Designing a minibinder against a Parabacteroides DUF4878 protein

The target was a DUF4878 domain-containing protein from Parabacteroides, possibly a single domain of it.

Target sequence: MKLTKQTFVFSLLILLLASCSGNNNTPEAVALSFTKDIYTANFDKTKKVCTEEAKKVMDMFPAMMETYIPIMKKSNPKIEIKKCDIDESGTEATVTLNVINGLNMMKGKINTDPDPQTATVYLQKEEDKWLVSRFK

The site combined a methionine-rich helical stretch from Glu53 to Tyr68, a loop containing Met105, Met106 and Lys107, and a strand bearing Arg134, Phe135 and Lys136. A 92-residue minibinder faced it mainly with its second and third helices.

Starting binder: SKLAKFIKSIIEDLTDFAQKYLDDSIKEFLFDILDDIADFLEKFDDDDDDDFDDDERYALKFLANIIKVLKKKNPEVAKEILKLLKKYLKKQ

Structure prediction before any mutation:
Amino acid sequence: MKLTKQTFVFSLLILLLASCSGNNNTPEAVALSFTKDIYTANFDKTKKVCTEEAKKVMDMFPAMMETYIPIMKKSNPKIEIKKCDIDESGTEATVTLNVINGLNMMKGKINTDPDPQTATVYLQKEEDKWLVSRFK
Amino acid sequence: SKLAKFIKSIIEDLTDFAQKYLDDSIKEFLFDILDDIADFLEKFDDDDDDDFDDDERYALKFLANIIKVLKKKNPEVAKEILKLLKKYLKKQ
Repeated sequence: MKLTKQTFVFSLLILLLASCSGNNNTPEAVALSFTKDIYTANFDKTKKVCTEEAKKVMDMFPAMMETYIPIMKKSNPKIEIKKCDIDESGTEATVTLNVINGLNMMKGKINTDPDPQTATVYLQKEEDKWLVSRFK
Repeated sequence: SKLAKFIKSIIEDLTDFAQKYLDDSIKEFLFDILDDIADFLEKFDDDDDDDFDDDERYALKFLANIIKVLKKKNPEVAKEILKLLKKYLKKQ
């Protein structure tokens, strides 16, 4: 049964390749990408990973941020996962992130405080994909 | 302080506007932002001085941008709120 052993090895290799490309399939990866896009003013890219409700917010958010877009596009923020909590059903997640050198909306300039800003992203699992449902 | 009371009244008017005219997802997002603005501005409770520093002015400009976006939903209410806020911004 040499063919069976080779088929098993190919199946394992295919599974490993799928696992290596799973960055869009975790709440951490989605939240990190979303937060980076928010803080660099790539707002059109954020809609692709939002629930329908969150897309309504993203339709409004660029106009709210209009004054800050030039500063945001010139910034080089670093986004770090601080915490990820997934509920018992595995269908909702909350990701907390540190934002380093990102815009402070209250001050209208890049944050220079010693402590990084905190971002929070709420996600729902829809059809085996993690989507942003709310953020703050 | 006089400034803190004025800003709180603006935020209350915006909260009432959001409850009446916006769907739940936009409303929830705006409440989070308005709470953050209110918390930030509460720290300026030190005297009767009417002048704003640069940080206060940027927070108020952000609030004005929110009101401009809401103007499409109800121009009469949004215009009145924005008019009051612009009055304070022009004092500088």

All structures and binding effects described here were calculated, not measured. Each trial mutated the working design, meaning the best binder up to that point.

1. Ala59Met and Phe62Leu changed the binder's third helix. Ala59 had rested on target Met106, sharing a backbone hydrogen bond with it, while Phe62 lay among target Met64, Met65, Tyr68, Met105 and Met106. Computed binding went down, and no reliable pose emerged. Methionine may have crowded the loop, or leucine may have underfilled the hydrophobic pocket.

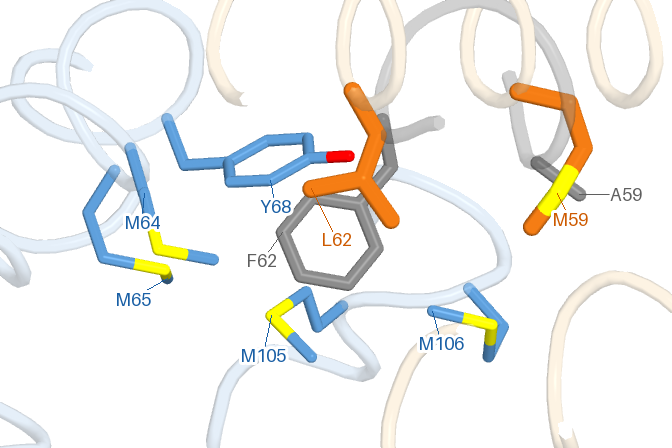
Phe62Leu and Ala59Met near target Met64, Tyr68 and Met106, with old side chains gray, new ones orange and target residues blue. Each close-up shows one of several predicted models, with close polar atoms joined by dashes; only those that persist from model to model count as bonds in the text.

2. Ser25Ala in the second helix accompanied Asp55Glu in the third. The serine had touched target Glu53, and the aspartate target Lys107. The calculation disfavored the pair and could not place the binder with confidence, leaving these modest chemical changes without a structural explanation.

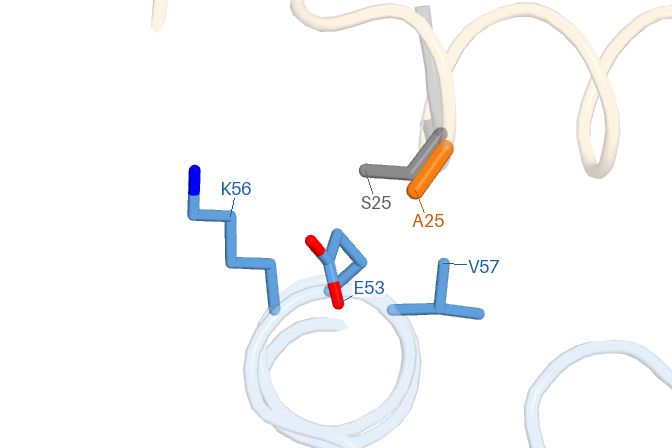
Ser25Ala near target Glu53, Lys56 and Val57.

3. Ser25Asn and Asp32Ser altered the second helix, where Ser25 met target Glu53 and Asp32 formed a salt bridge with target Arg134 while touching Lys136. They were predicted to diminish binding, and the pose was uncertain. Removing a negative charge beside two basic side chains was one plausible cost.

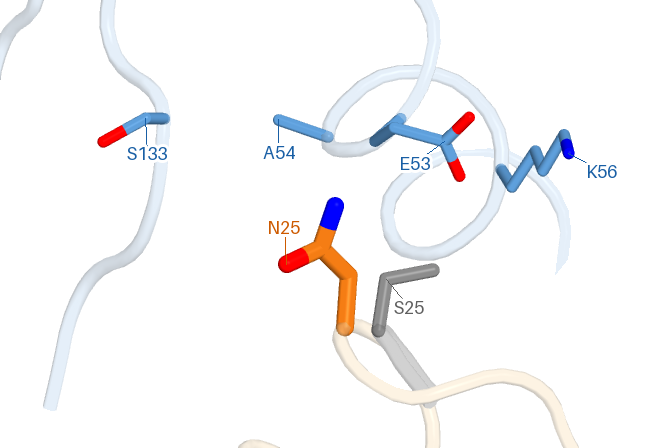
Ser25Asn near target Glu53, Lys56 and Ser133.

4. Leu30Phe and Asp32Glu enlarged the second-helix residues facing target Met60 and Arg134, respectively. This variant was less likely to bind, by the model, and had no dependable pose. Since the charge was preserved, a poor fit of either larger side chain may have been responsible.

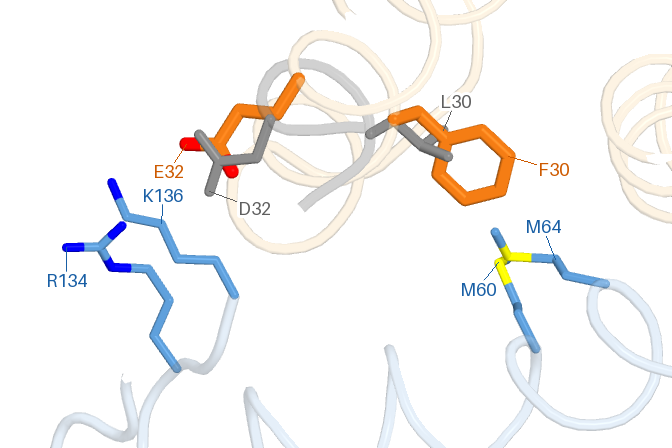
Asp32Glu and Leu30Phe near target Met60, Met64, Arg134 and Lys136.

5. Leu30Ile was paired with Tyr58Phe. Leu30 had contacted target Met60, while Tyr58, in the third helix, lay against target Lys107 and Gly108 and made a backbone hydrogen bond to target Tyr68. Computed binding was about the same, and the working design stayed. Both replacements kept those contacts, suggesting that the binder's tyrosine hydroxyl was dispensable.

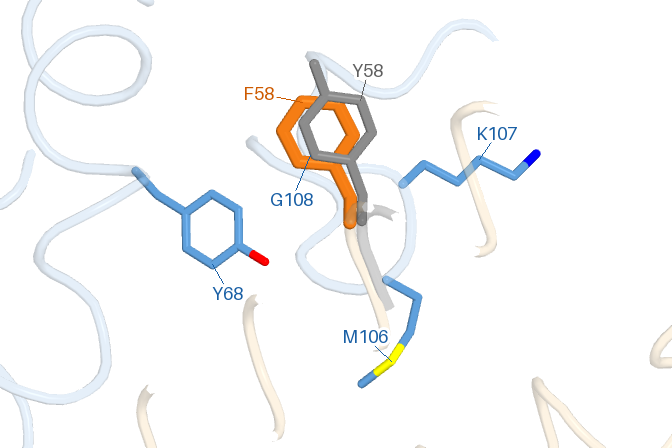
Tyr58Phe near target Tyr68, Lys107 and Gly108.

6. Ser25Asp and Ile33Val replaced second-helix residues that touched target Glu53 and grazed target Met64, respectively. The calculation disfavored them and gave no trustworthy pose. An aspartate beside the target's glutamate could have been repelled, although the shorter valine might also have mattered.

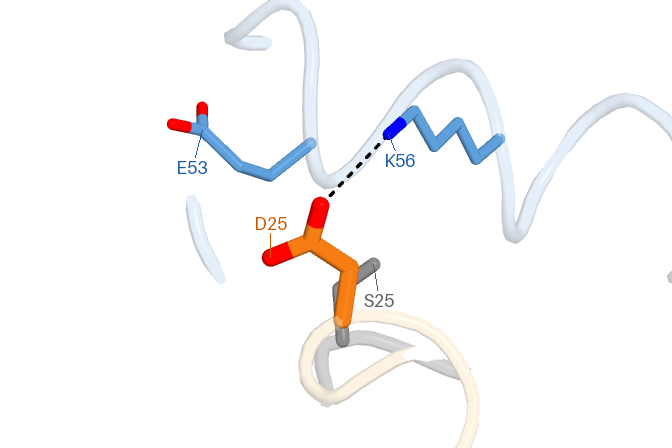
Ser25Asp near target Glu53 and Lys56.

7. Phe62Lys and Val69Ser put polar side chains on the third helix. Phe62 had occupied the pocket of methionines and target Tyr68, and Val69 had covered target Met60, Ala63 and Met64. Computed binding fell, with no convincing pose. Burying a charge and a hydroxyl against such a hydrophobic surface was probably costly.

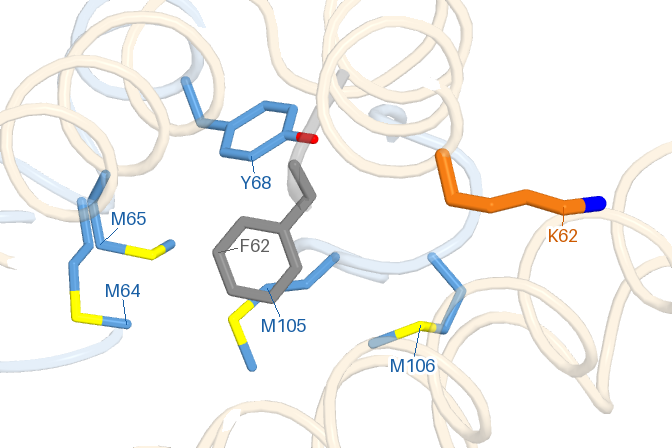
Phe62Lys, with the variant laid onto the earlier design's pose, near target Met64, Tyr68 and Met106.

8. Val69Ala and Lys73Tyr lay one turn apart on the third helix. Val69 had covered target Met60, Ala63 and Met64, whereas Lys73 had no lasting target contact. The pair was predicted to boost binding greatly and entered the working design. Ala69 kept target Ala63 and Met64, and Tyr73 only brushed Met60, which binder Ile26 and Phe29 no longer contacted. The smaller alanine may have let the helix settle differently, but the contacts did not account for so large a gain.

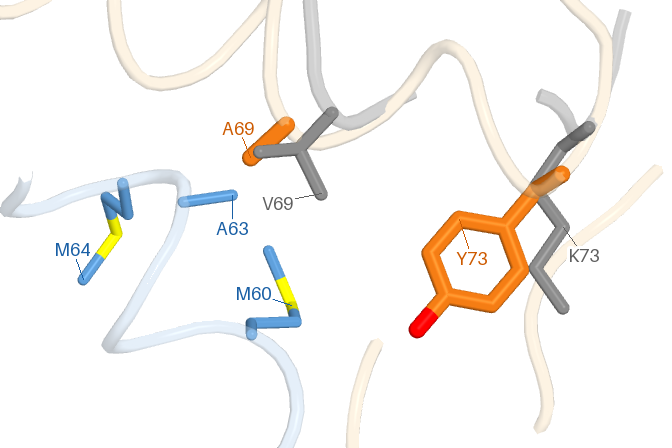
Val69Ala and Lys73Tyr near target Met60, Ala63 and Met64.

9. Ser25Ala, Ile26Gln and Phe62Trp spanned both interface helices. In the working design, Ser25 hydrogen-bonded to the backbone of target Glu53, Ile26 touched target Lys56, and Phe62 reached target Tyr68, Met105 and Met106. Computed binding went up, and all three were carried forward. Ala25 still touched Glu53, and Gln26 hydrogen-bonded to the Lys56 backbone while reaching target Val57 and Met60. Trp62 added target Met64 and Met65 to its contacts. Binder Asn65 gained a hydrogen bond to target Tyr68, though binder Phe40 and Asp55 left target Lys107. Fuller packing and new hydrogen bonds probably helped, but no mutation was tested alone.

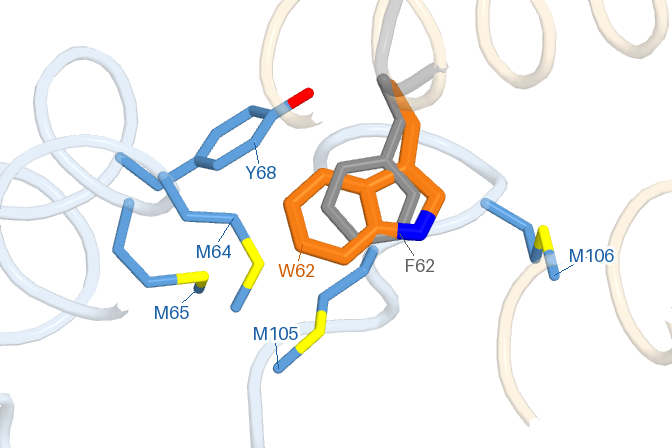
Phe62Trp among target Met64, Met65, Tyr68, Met105 and Met106.

10. Ala25Phe and Trp62Ile enlarged the residue beside target Glu53 and shrank the one in the methionine pocket. The variant was far less likely to bind, by the model. Phe25 still touched Glu53, but Ile62 reached only target Met106, and the hydrogen bonds from binder Ala59 to Met106 and binder Asn65 to target Tyr68 disappeared. As with leucine and lysine earlier, the result was consistent with position 62 needing an aromatic ring.

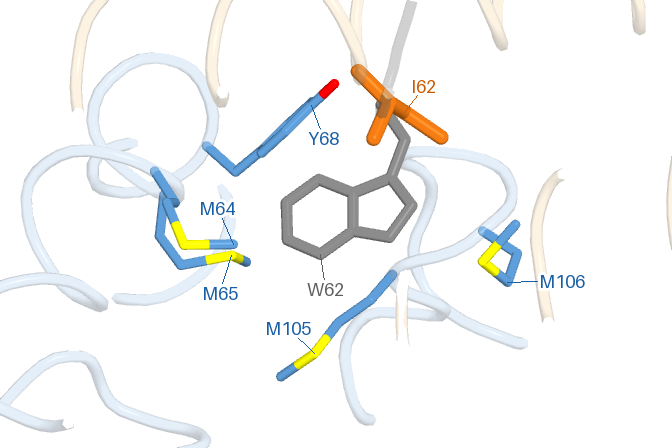
Trp62Ile among target Met64, Met65, Tyr68, Met105 and Met106.

11. Asp23Thr, in the loop before the second helix, was combined with Tyr58Val. Asp23 had formed a salt bridge with target Lys56, and Tyr58 had leaned on target Lys107. Predicted binding was essentially unchanged, so neither was kept. Thr23 scarcely reached Lys56, while Val58 touched target Met106 and Lys107. Binder Trp62 gained a hydrogen bond to the target Met105 backbone as binder Ala59 and Asn65 lost theirs to Met106 and Tyr68. Gains and losses may have balanced.

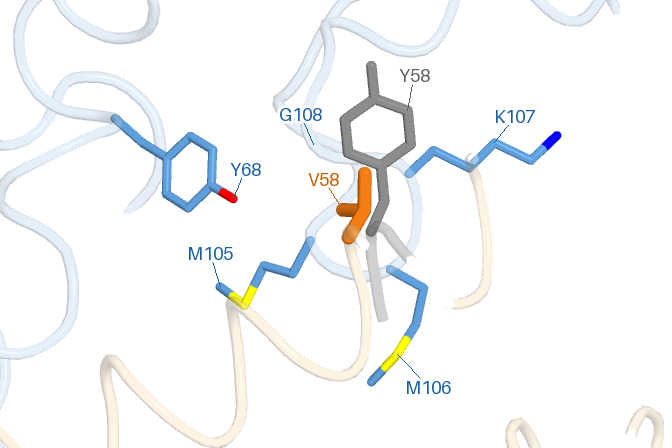
Tyr58Val near target Met106, Lys107 and Gly108.

12. Asp23His, Phe40Met and Tyr73Ser replaced the salt-bridge partner of target Lys56 and two rings, which by now rested on target Met106 and Met60, respectively. The calculation disfavored the set. His23 made no lasting contact, and Met40 and Ser73 only skimmed the target. Binder Glu28 lost its salt bridge to target Arg134, and binder Ala59 its backbone hydrogen bond. Thinner coverage of the methionines may have outweighed new contacts elsewhere, including a salt bridge from binder Lys68 to target Glu66.

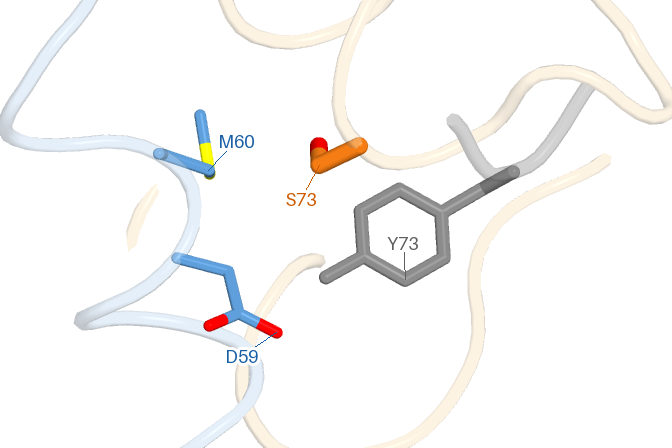
Tyr73Ser near target Asp59 and Met60, with the old binder laid onto the new pose.

13. Asp23Thr returned with Phe40Tyr, changing the loop residue paired with target Lys56 and the second-helix ring on target Met106. Computed binding rose, and both joined the working design. Thr23 made only slight contact with Lys56, and Tyr40 stayed on Met106. The added hydroxyl may have suited a partly exposed position, but no new contact explained the gain. The Lys56 salt bridge appeared dispensable.

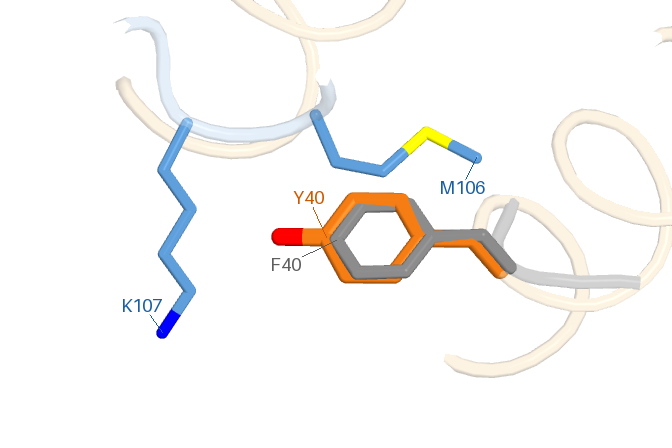
Phe40Tyr near target Met106 and Lys107.

14. Tyr58Val and Lys61Gln altered the third helix, where Tyr58 touched target Lys107 and Lys61 had no persistent partner. They were predicted to diminish binding. Val58 met target Lys107 and Gly108, and Gln61 grazed target Thr67 and Tyr68. Binder Ala59 lost its backbone hydrogen bond despite polar contacts forming elsewhere. Because Tyr58Val had been part of a neutral pair in trial 11, the glutamine or the changed background may have mattered.

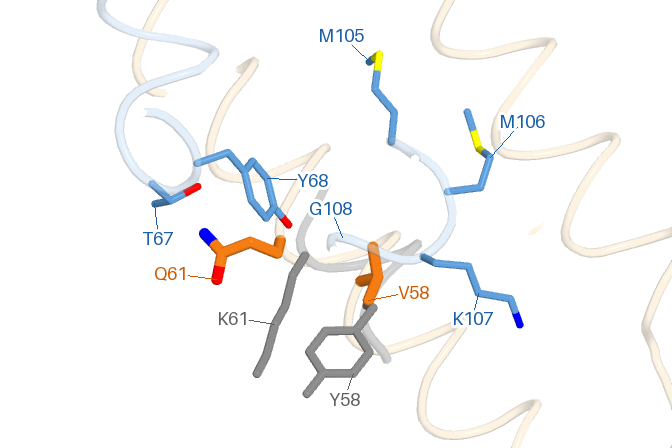
Tyr58Val and Lys61Gln near target Thr67, Tyr68, Lys107 and Gly108.

15. Asp32Met, Asp48Thr and Leu70Val were tried together. Asp32 had paired with target Arg134, Asp48 sat in a loop without steady target contact, and third-helix Leu70 brushed target Met60. Computed binding dropped. Met32 lay against target Lys136 without the salt bridge, while Thr48 and Val70 behaved like their predecessors. Binder Ile66 also left target Met64, and the Ala59 hydrogen bond vanished. The missing charge was a plausible cause, though trial 4 suggested that charge alone might not suffice.

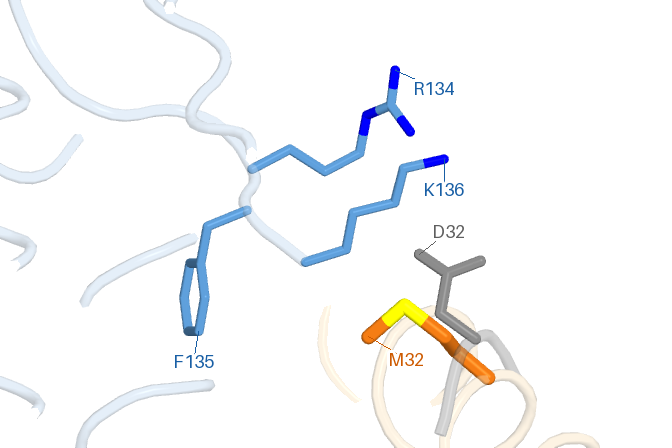
Asp32Met near target Arg134, Phe135 and Lys136.

16. Gln26Glu and Tyr58Trp changed the residue hydrogen-bonded to the target Lys56 backbone and the ring beside target Lys107. The calculation strongly disfavored this pair. Glu26 lost the hydrogen bond and only grazed target Lys56 and Val57, while Trp58 touched target Met106 and Lys107. Unlike glutamine, a charged glutamate cannot donate a hydrogen bond to a backbone carbonyl, which offered a likely explanation, although the bulkier tryptophan could have contributed.

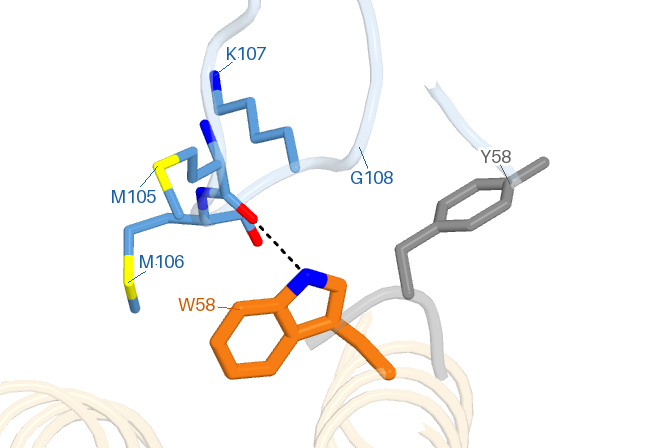
Tyr58Trp near target Met105, Met106, Lys107 and Gly108.

17. Asp36Phe, Tyr40Ala and Tyr73Leu moved aromatic bulk around the binder. Second-helix Asp36 had skimmed target Met106, Tyr40 had covered it, and Tyr73 had rested on target Met60. Computed binding went down sharply. Phe36 reached Met106 and Leu73 met target Asp59 and Met60, but Ala40 made no lasting contact. Binder Ile37 left Met106, and binder Ala59 lost its hydrogen bond there. The new ring apparently could not replace the original arrangement around that methionine.

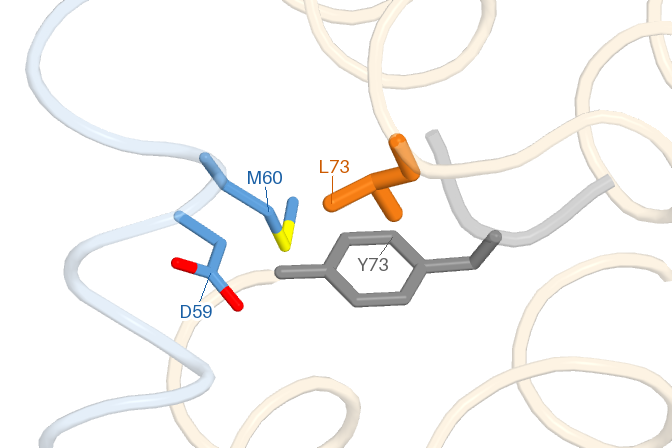
Tyr73Leu near target Asp59 and Met60, with the old binder laid onto the new pose.

18. Lys8Leu in the first helix came with Glu76Lys and Leu85Ile in the fourth. None of the original residues had steady target contact. The variant was less likely to bind, by the model. The replacements also stayed off the target, yet binder Ala59 lost its hydrogen bond to target Met106. An indirect effect on the binder's fold was possible, but the contacts left the cause unclear.

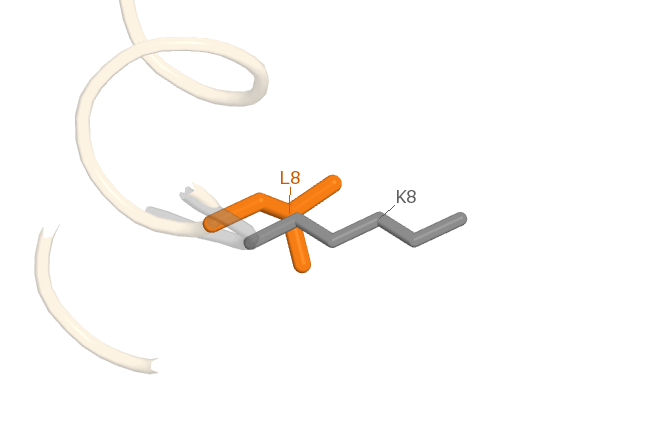
Lys8Leu, with no target residue close enough to be drawn.

The best design overall came from trial 13 and carried Asp23Thr, Ser25Ala, Ile26Gln, Phe40Tyr, Phe62Trp, Val69Ala and Lys73Tyr. Its predicted binding was far better than that of the starting binder, and its interface was modelled with confidence.

Final binder: SKLAKFIKSIIEDLTDFAQKYLTDAQKEFLFDILDDIADYLEKFDDDDDDDFDDDERYALKWLANIIKALKKYNPEVAKEILKLLKKYLKKQ

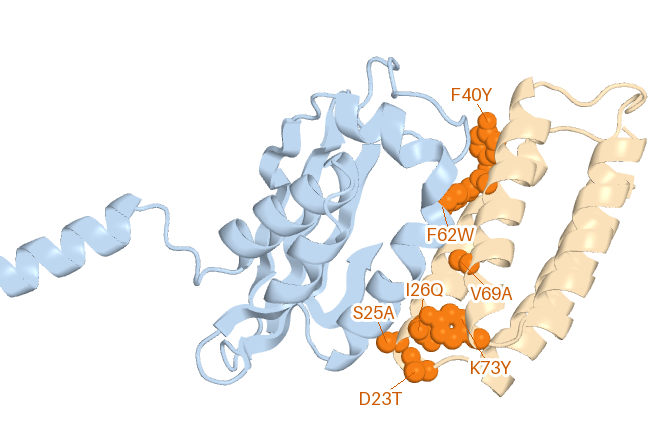
The whole final complex, with the target pale blue, the binder pale orange and side chains that differ from the start shown as orange spheres.

The predictions favored hydrophobic coverage of the target's methionines, though every trial changed several residues, so individual preferences remained inferences. At the center, they favored a large aromatic at binder position 62, with tryptophan spanning target Met64, Met65, Tyr68, Met105 and Met106. Binder Ile37, an aromatic at 40 and a small Ala59 enclosed target Met106. Along the target's helical stretch, binder Phe29, Ile66, a small Ala69 and an aromatic Tyr73 completed the hydrophobic surface.

Around that core, the calculations favored binder Gln26 for a hydrogen bond to the target Lys56 backbone, and retained Asn65 beside target Thr67 and Tyr68, and acidic Glu28 and Asp32 against target Arg134. Binder positions 23 and 58 appeared more tolerant. The predictions argued against combinations that put a smaller or charged residue at 62, removed the rings at 40 and 73, placed an acid at 25 or 26, or replaced Asp32.